Designing a minibinder against pyridoxamine 5'-phosphate oxidase

A tryptophan on a loop is the most distinctive residue of this site on pyridoxamine 5'-phosphate oxidase from Chloroflexota. The target sequence may represent one domain of the enzyme, and the binder is a 66-residue minibinder. All structures here are predictions, and each mutation's effect on binding is calculated from the modelled interface, not measured.

Target sequence: MPSRRNKIEMTPDELQAFLENGYTLQVASNGPRGAPHLAAMWYSLDETGLIQFTTFTKSQKIVNLQRDPHITCMLEDGKAYSELRGLVVEGQAEVTIGDVDATLAVMARNPEKYGGGGPNAQQSSEDARRIAAKRCVVKVRPDKIYSWDHNKLSGVY

Starting binder: SEESLDELLRFLFGPAYDKLSPKDKESFRRQLARLLEIIDSDDDDDDDDADDLFDAFLPSAFRRIQ

Backbone model:
């Protein structure tokens, strides 16, 4: 049954553009006693359009995802009600541990969107390399995506 | 060191970091140095909390420089 929800959903092209231009991803993983763990993450898209980010291998979110790979991500923006937009991706995490060069490459792609990074990722400081050695790459394989764009409500309320 | 922290902040935030006032750069250096010390501390149990706080630093600090 269609609802007003369907009328405000983003199209596939709008979803892609929203993901490409987004800044802060809210990431949820399942905690050891059922309570969700939340983290705000910088992210990028890989070459096939999947959400990816790096995080510390020993972090609570990685402990959770290694036990239970279910991951939920939210990206949203806007302040005025008429401009609120967002999406939620429900999916499964692929965690890659121990690949320092891949980790540095993903770290560099995040700053590109935020005004930095780029060609110096492999020539980064000793501190950046030390940090990358403790981090891993997470890719999100989506199972379900839903979205809203309140700009599509124009003339409905 | 100050130079090492600036290099890492420039890697994390790009050229926008160089446009900050000296006061703002010093604030970011202090925050990053504190987080790196927490990450490098010797207690494994504390590392989990510090690691998540470090990841939260990047988006929060970036919003302040926009």
């Amino acid at each position: 049954m269609p609802s007003r929800r369907n009328k405000i959903e983003m199209t596939p092209d709008e979803l892609q553009a929203f993901l490409e231009n987004g800044y802060t991803l809210q990431v949820a993983s399942n905690g050891p006693r059922g309570a969700p763990h939340l983290a705000a993450m910088w992210y990028s898209l890989d070459e096939t359009g999947l959400i990816q980010f790096t995080t510390f291998t020993k972090s609570q979110k990685i402990v959770n995802l290694q036990r239970d790979p279910h991951i939920t991500c939210m990206l949203e923006d806007g302040k005025a009600y008429s401009e609120l937009r967002g999406l939620v991706v429900e999916g499964q995490a692929e965690v890659t541990i121990g690949d320092v060069d891949a980790t540095l490459a993903v770290m560099a792609r995040n700053p590109e969107k935020y005004g930095g990074g780029g060609p110096n990722a492999q020539q980064s400081s000793e501190d950046a390399r030390r940090i990358a050695a403790k981090r891993c790459v997470v890719k999100v394989r989506p199972d379900k995506i839903y979205s809203w764009d309140h700009n599509k409500l124009s003339g409905v309320y | 060191s100050e130079e090492s922290l600036d290099e890492l902040l420039r890697f994390l935030f790009g050229p926008a970091y160089d446009k900050l006032s000296p006061k703002d750069k010093e604030s970011f250096r202090r925050q990053l140095a504190r987080l790196l010390e927490i990450i490098d501390s010797d207690d494994d149990d504390d590392d989990d909390d510090a690691d998540d706080l470090f990841d939260a630093f990047l988006p929060s600090a970036f919003r302040r420089i926009q």

Each round mutates the running best. At first this is the starting binder, which the calculation cannot place on the target with confidence.

Round 1 mutates D to W at position 47, and the design ranks better. With no reliable starting pose, the old aspartate has no contacts to compare. The new W47, in binder helix 4, lies against target F56, K58 and K134. Its broad ring plausibly gives the binder a foothold, since it suits both a phenylalanine and the hydrocarbon stems of lysines. The mutation is carried forward.

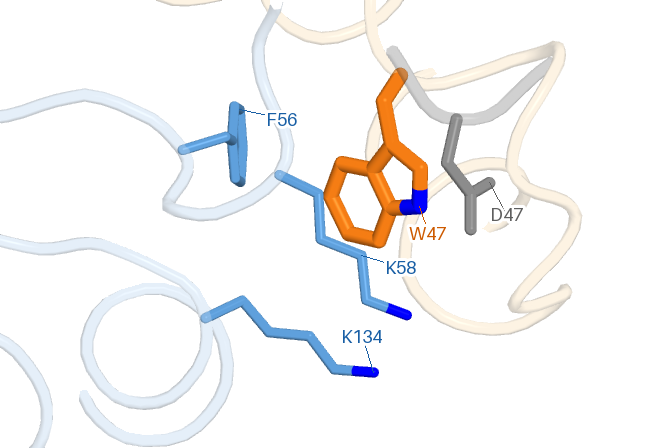
D to W at position 47, with the old side chain gray, the new one orange, and target F56, K58 and K134 blue. Dashes in these pictures mark polar contacts in a single prediction; the discussion ignores those that don't recur across predictions.

Round 2 combines L to K at position 8, F to T at position 11 and L to F at position 35, and the calculation disfavors the set. In the running best, binder L8 rests on target D127, A128 and I131, binder F11 on target L104, M107, A108, S124 and A128, and binder L35 on target F56. The variant has no dependable pose. Stripping hydrophobic surface from helix 1 is a likely cause, though no single mutation can be blamed.

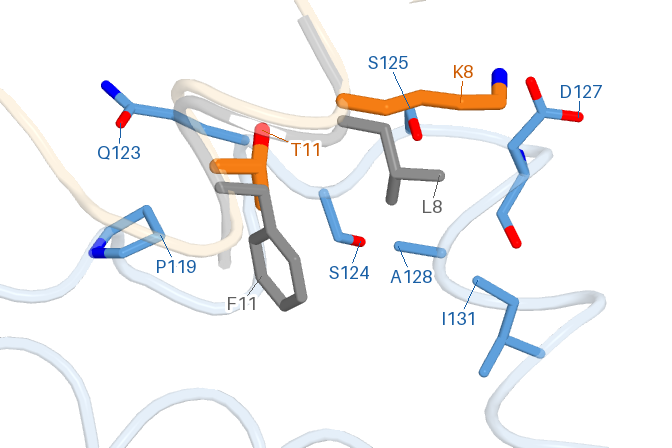
F to T at position 11 and L to K at position 8, overlaid on the earlier pose near target S124, D127, A128 and I131.

Round 3, I to M at position 65, leaves the ranking about where it was. Neither side chain keeps a consistent contact with the target from this far end of helix 4, which may be why the swap matters little. The running best retains I65.

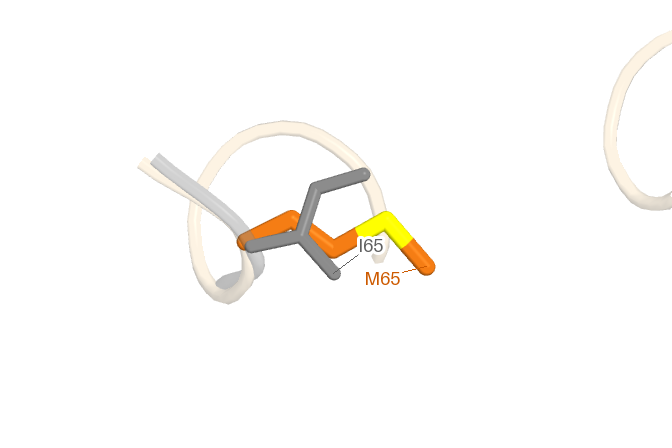
I to M at position 65, with no target residue near enough to draw.

Round 4 pairs D to L at position 55 with P to Q at position 59 and is favored by the calculation. Binder D55 touched target M41, hydrogen-bonded to T55 and formed a salt bridge with R135, whereas the leucine settles against target A40 and W42. Position 59 meets target W42 before and after, and removing proline may steady helix 4. Nearby, binder D51 gains a hydrogen bond to the backbone of target F56, and binder D48 reaches target Q60, although binder F13 and L35 leave target W42 and F56, respectively. Both mutations are kept and share the credit.

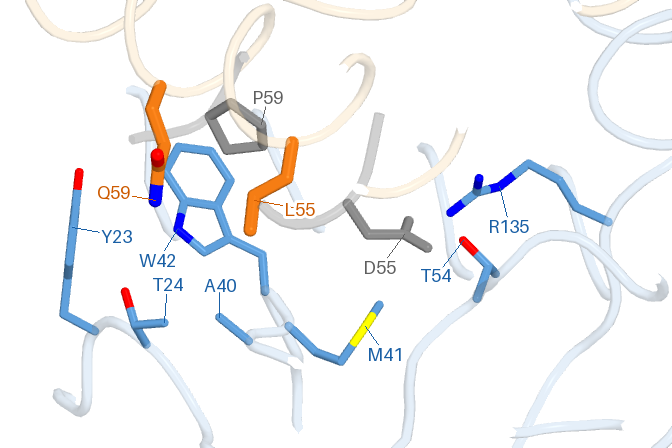
D to L at position 55 and P to Q at position 59, with target A40, M41, W42 and R135.

Round 5 makes A to D at position 50 and D to L at position 51, and the result ranks worse. Binder A50 touched target F56, but the aspartate finds no lasting partner. Binder D51 hydrogen-bonded to target T55 and the F56 backbone and paired with the charges of K61 and R135. Leucine can do none of this and keeps only the packing against F56. The binder also shifts, perhaps because this polar anchor is gone.

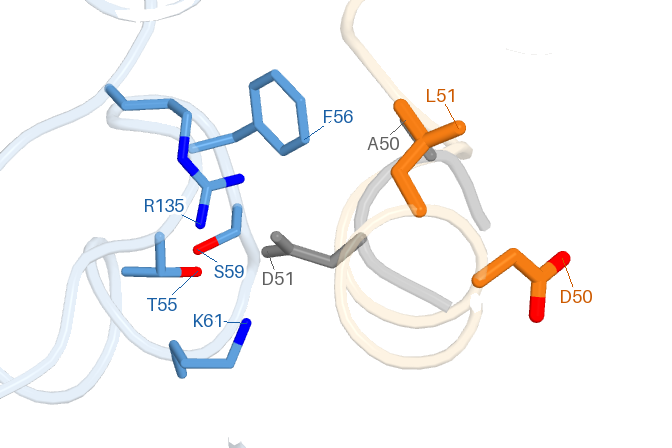
A to D at position 50 and D to L at position 51, beside target T55, F56, K61 and R135.

In round 6, L to I at position 8 and R to K at position 10 are together disfavored. Binder L8 reached target D127, A128 and I131, while isoleucine reaches only D127. Binder R10 merely grazed target N120 and Q122, and lysine holds no contact. Binder F11 also loses target M107, and the salt bridge from binder D40 to target R130 breaks, suggesting that even conservative swaps can unsettle the fit along this target surface.

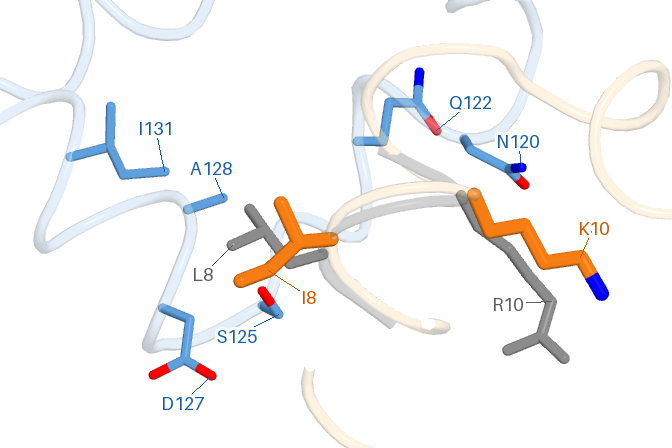
L to I at position 8 and R to K at position 10, near target N120, Q122, D127, A128 and I131.

Round 7 brings E to I at position 7, L to Q at position 12 and D to S at position 51, and it ranks far worse. The binder can no longer be placed reliably. Binder E7 only brushed target S125, as binder L12 did target M107 and P111. Serine is too short and uncharged to replace the polar network of binder D51, making it the natural suspect, but the other mutations may contribute.

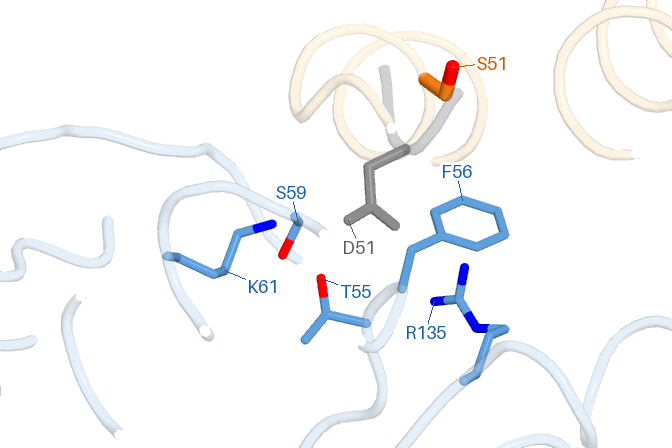
D to S at position 51, with target T55, F56, S59, K61 and R135.

Round 8 mutates A to L at position 50, which the calculation favors. Both side chains sit against target F56, and the larger leucine probably covers the ring more fully. A salt bridge also appears between binder D42 and target K134. L50 joins the running best.

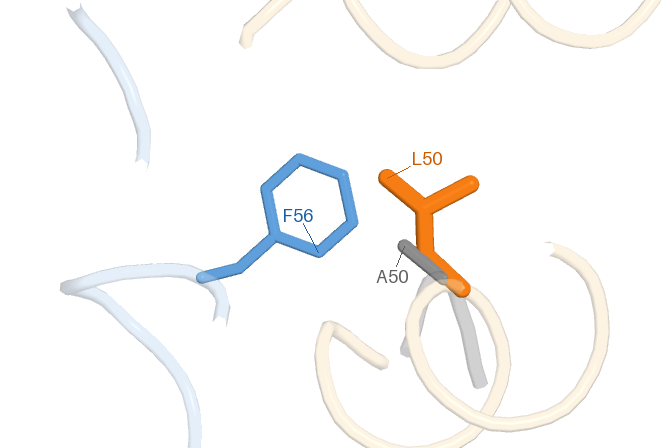
A to L at position 50, next to target F56.

Round 9, with L to A at position 8 and P to D at position 15, ranks worse. Alanine keeps target D127 and A128, gives up I131 and makes a backbone hydrogen bond to S125. Binder P15 lightly touched target N120, while the aspartate engages nothing steadily. Binder I39 also loses its backbone hydrogen bond to target K134. The contacts do not reveal which mutation is responsible.

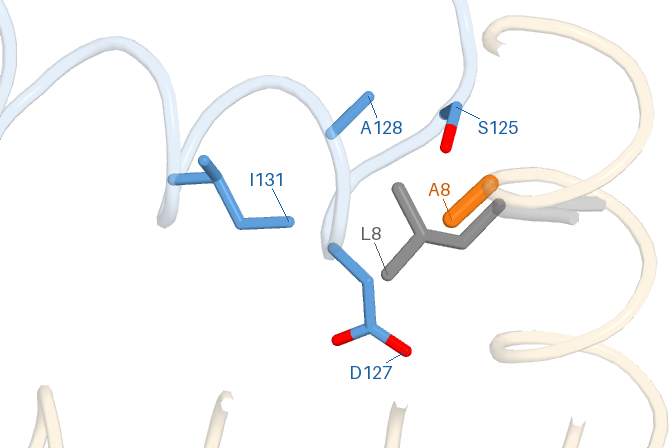
L to A at position 8, among target S125, D127, A128 and I131.

Round 10 tries F to A at position 13, and the design is disfavored. The phenylalanine only skimmed target P111, and alanine skims P111 and G115, so the contacts do not explain the drop. The ring may instead support the binder's own fold.

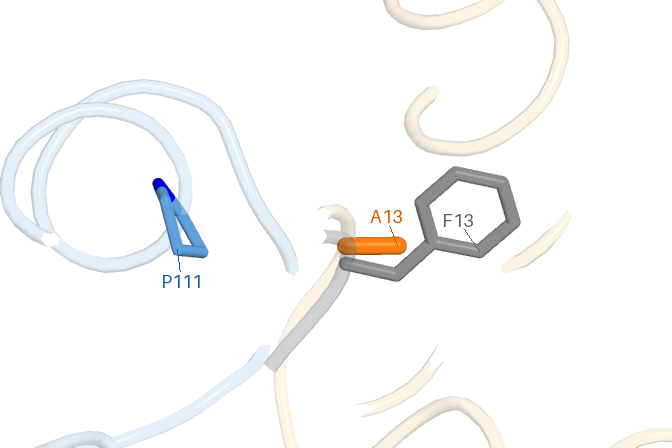
F to A at position 13, near target P111.

Round 11 joins D to Q at position 42 with L to T at position 55, and the pair ranks worse. Neutral glutamine gives up the salt bridges that D42, on a binder loop, made with target K58 and K134. Threonine at 55 hydrogen-bonds to the backbone of target A40 and touches M41, but lacks leucine's contact with W42. Either the lost charge pairing or the lost hydrophobic cover could account for the result.

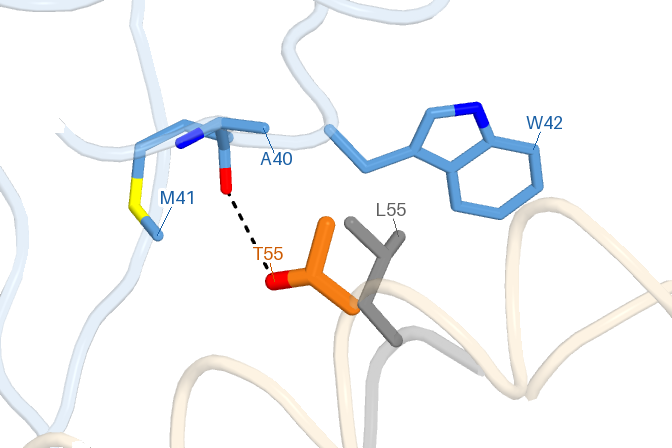
L to T at position 55, with target A40, M41 and W42.

In round 12, F to L at position 62 is strongly disfavored by the calculation. Binder F62 nestles among target W42, P111, Y114 and G115, and leucine keeps all of these except P111. So large a penalty from one mutation suggests that hydrophobicity alone is insufficient here, and that a flat ring better fits the surrounding aromatic residues and proline.

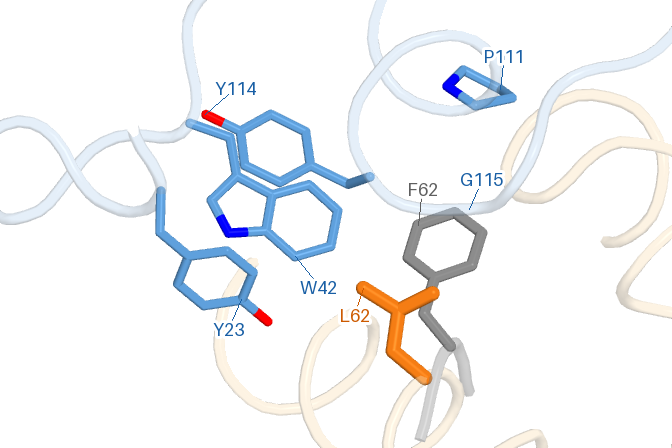
F to L at position 62, among target Y23, W42, P111, Y114 and G115.

Round 13 repeats F to L at position 62 alongside L to E at position 8, and it too ranks far worse than the running best. This time no trustworthy pose remains. Since L62 alone still gave one, the glutamate appears to add harm, plausibly by setting a negative charge beside target D127 and the nonpolar A128 and I131.

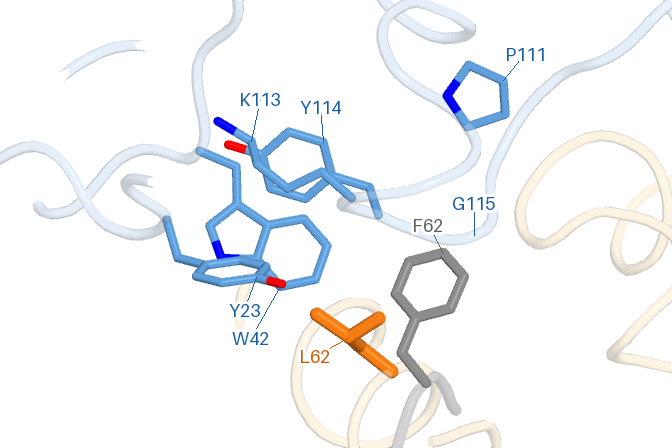
F to L at position 62, shown with target W42, P111, K113, Y114 and G115.

Round 14 mutates I to W at position 39 and ranks far worse. In helix 3, the tryptophan retains isoleucine's contacts with target F56 and K134, including the backbone hydrogen bond, and adds I131. Those local contacts give no reason for the fall. Farther away, binder F62 trades target P111 for Y23, so the extra bulk may push the binder out of its preferred seat.

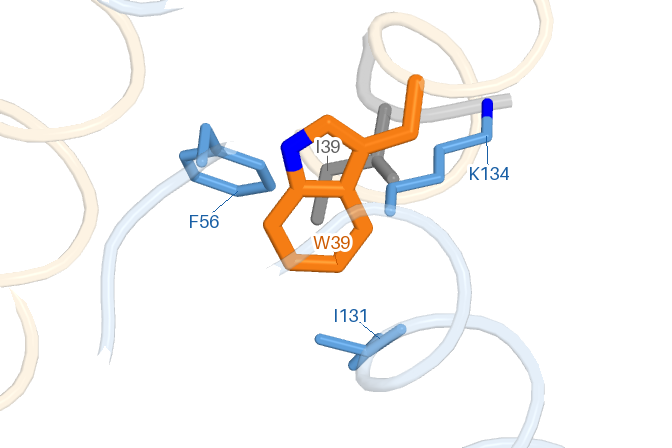
I to W at position 39, beside target F56, I131 and K134.

Round 15 combines L to A at position 8, D to E at position 51 and F to Y at position 54, and the design ranks better. Binder A8 behaves as in round 9. Glutamate preserves the hydrogen bonds to target T55 and the F56 backbone and the salt bridge with R135, though not the one with K61. Tyrosine stays on target R135 and also reaches I131, perhaps making up for the contact lost at position 8. Elsewhere, binder P15 settles on target G117 and G118, and binder A16 and target G116 hydrogen-bond through their backbones. All three mutations are carried forward, with their separate effects unresolved.

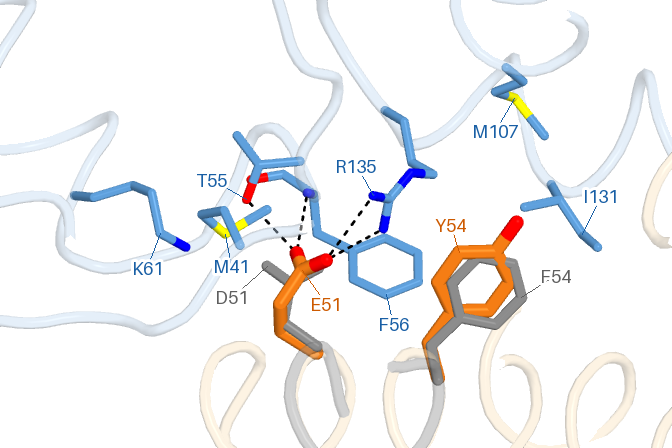
D to E at position 51 and F to Y at position 54, with target T55, F56, K61, I131 and R135.

Round 16 makes L to V at position 12 and Y to Q at position 54, which the calculation heavily disfavors. The binder loses its well-defined placement. Binder L12 had only glancing contact with target M107, P111 and I131, whereas binder Y54 lay against target I131 and R135. Losing that ring is a plausible cause, although valine could also disturb helix 1.

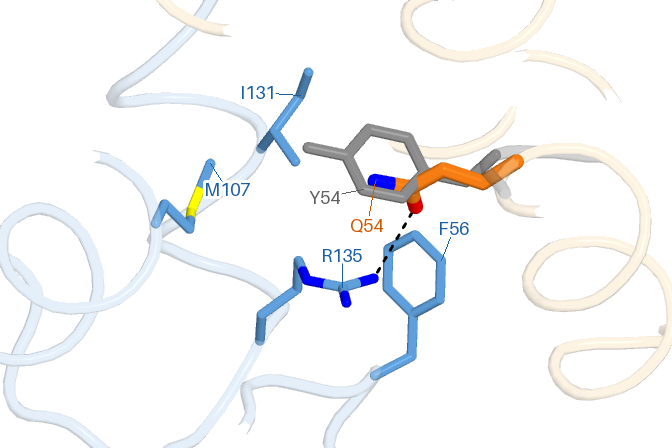
Y to Q at position 54, near target F56, M107, I131 and R135.

The best design overall comes from round 15. It ranks far better than the start, has a confident predicted interface, and carries the new residues A8, W47, L50, E51, Y54, L55 and Q59.

Final binder: SEESLDEALRFLFGPAYDKLSPKDKESFRRQLARLLEIIDSDDDDDWDDLEDLYLAFLQSAFRRIQ

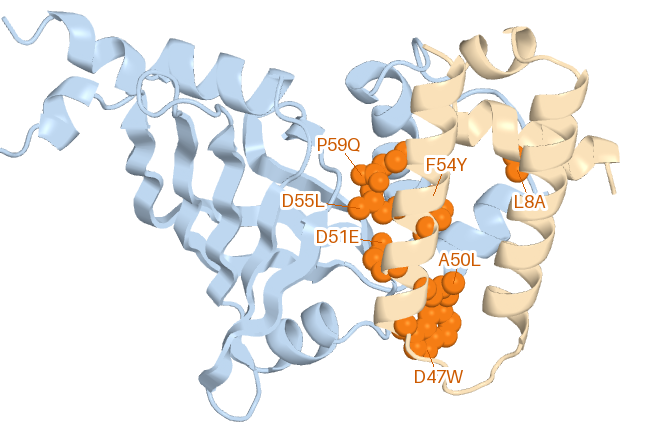
The final complex, with the target pale blue, the binder pale orange, and side chains that differ from the start as orange spheres.

The predictions favor a binder whose helix 4 covers the target's aromatic residues. Target F56 takes large hydrophobic side chains at binder positions 47 and 50, supported by a moderately sized I39. Target W42 is met by binder L55, L58, Q59 and F62, with the ring at 62 strongly preferred to leucine. Between these patches, the favored designs have an acidic residue at 51 for target T55, the F56 backbone and R135, and an aromatic residue at 54 against R135. On helix 1, binder F11 covers target L104, M107 and A108, while position 8 holds a nonpolar leucine or alanine.

The predictions argue against tryptophan at binder position 39 and against shrinking F13 or F62. With less certainty, because the mutations came in groups, they also disfavor charge at 8 or 50, polar replacements for F11, Y54 or L55, and loss of the acid at 42 or 51.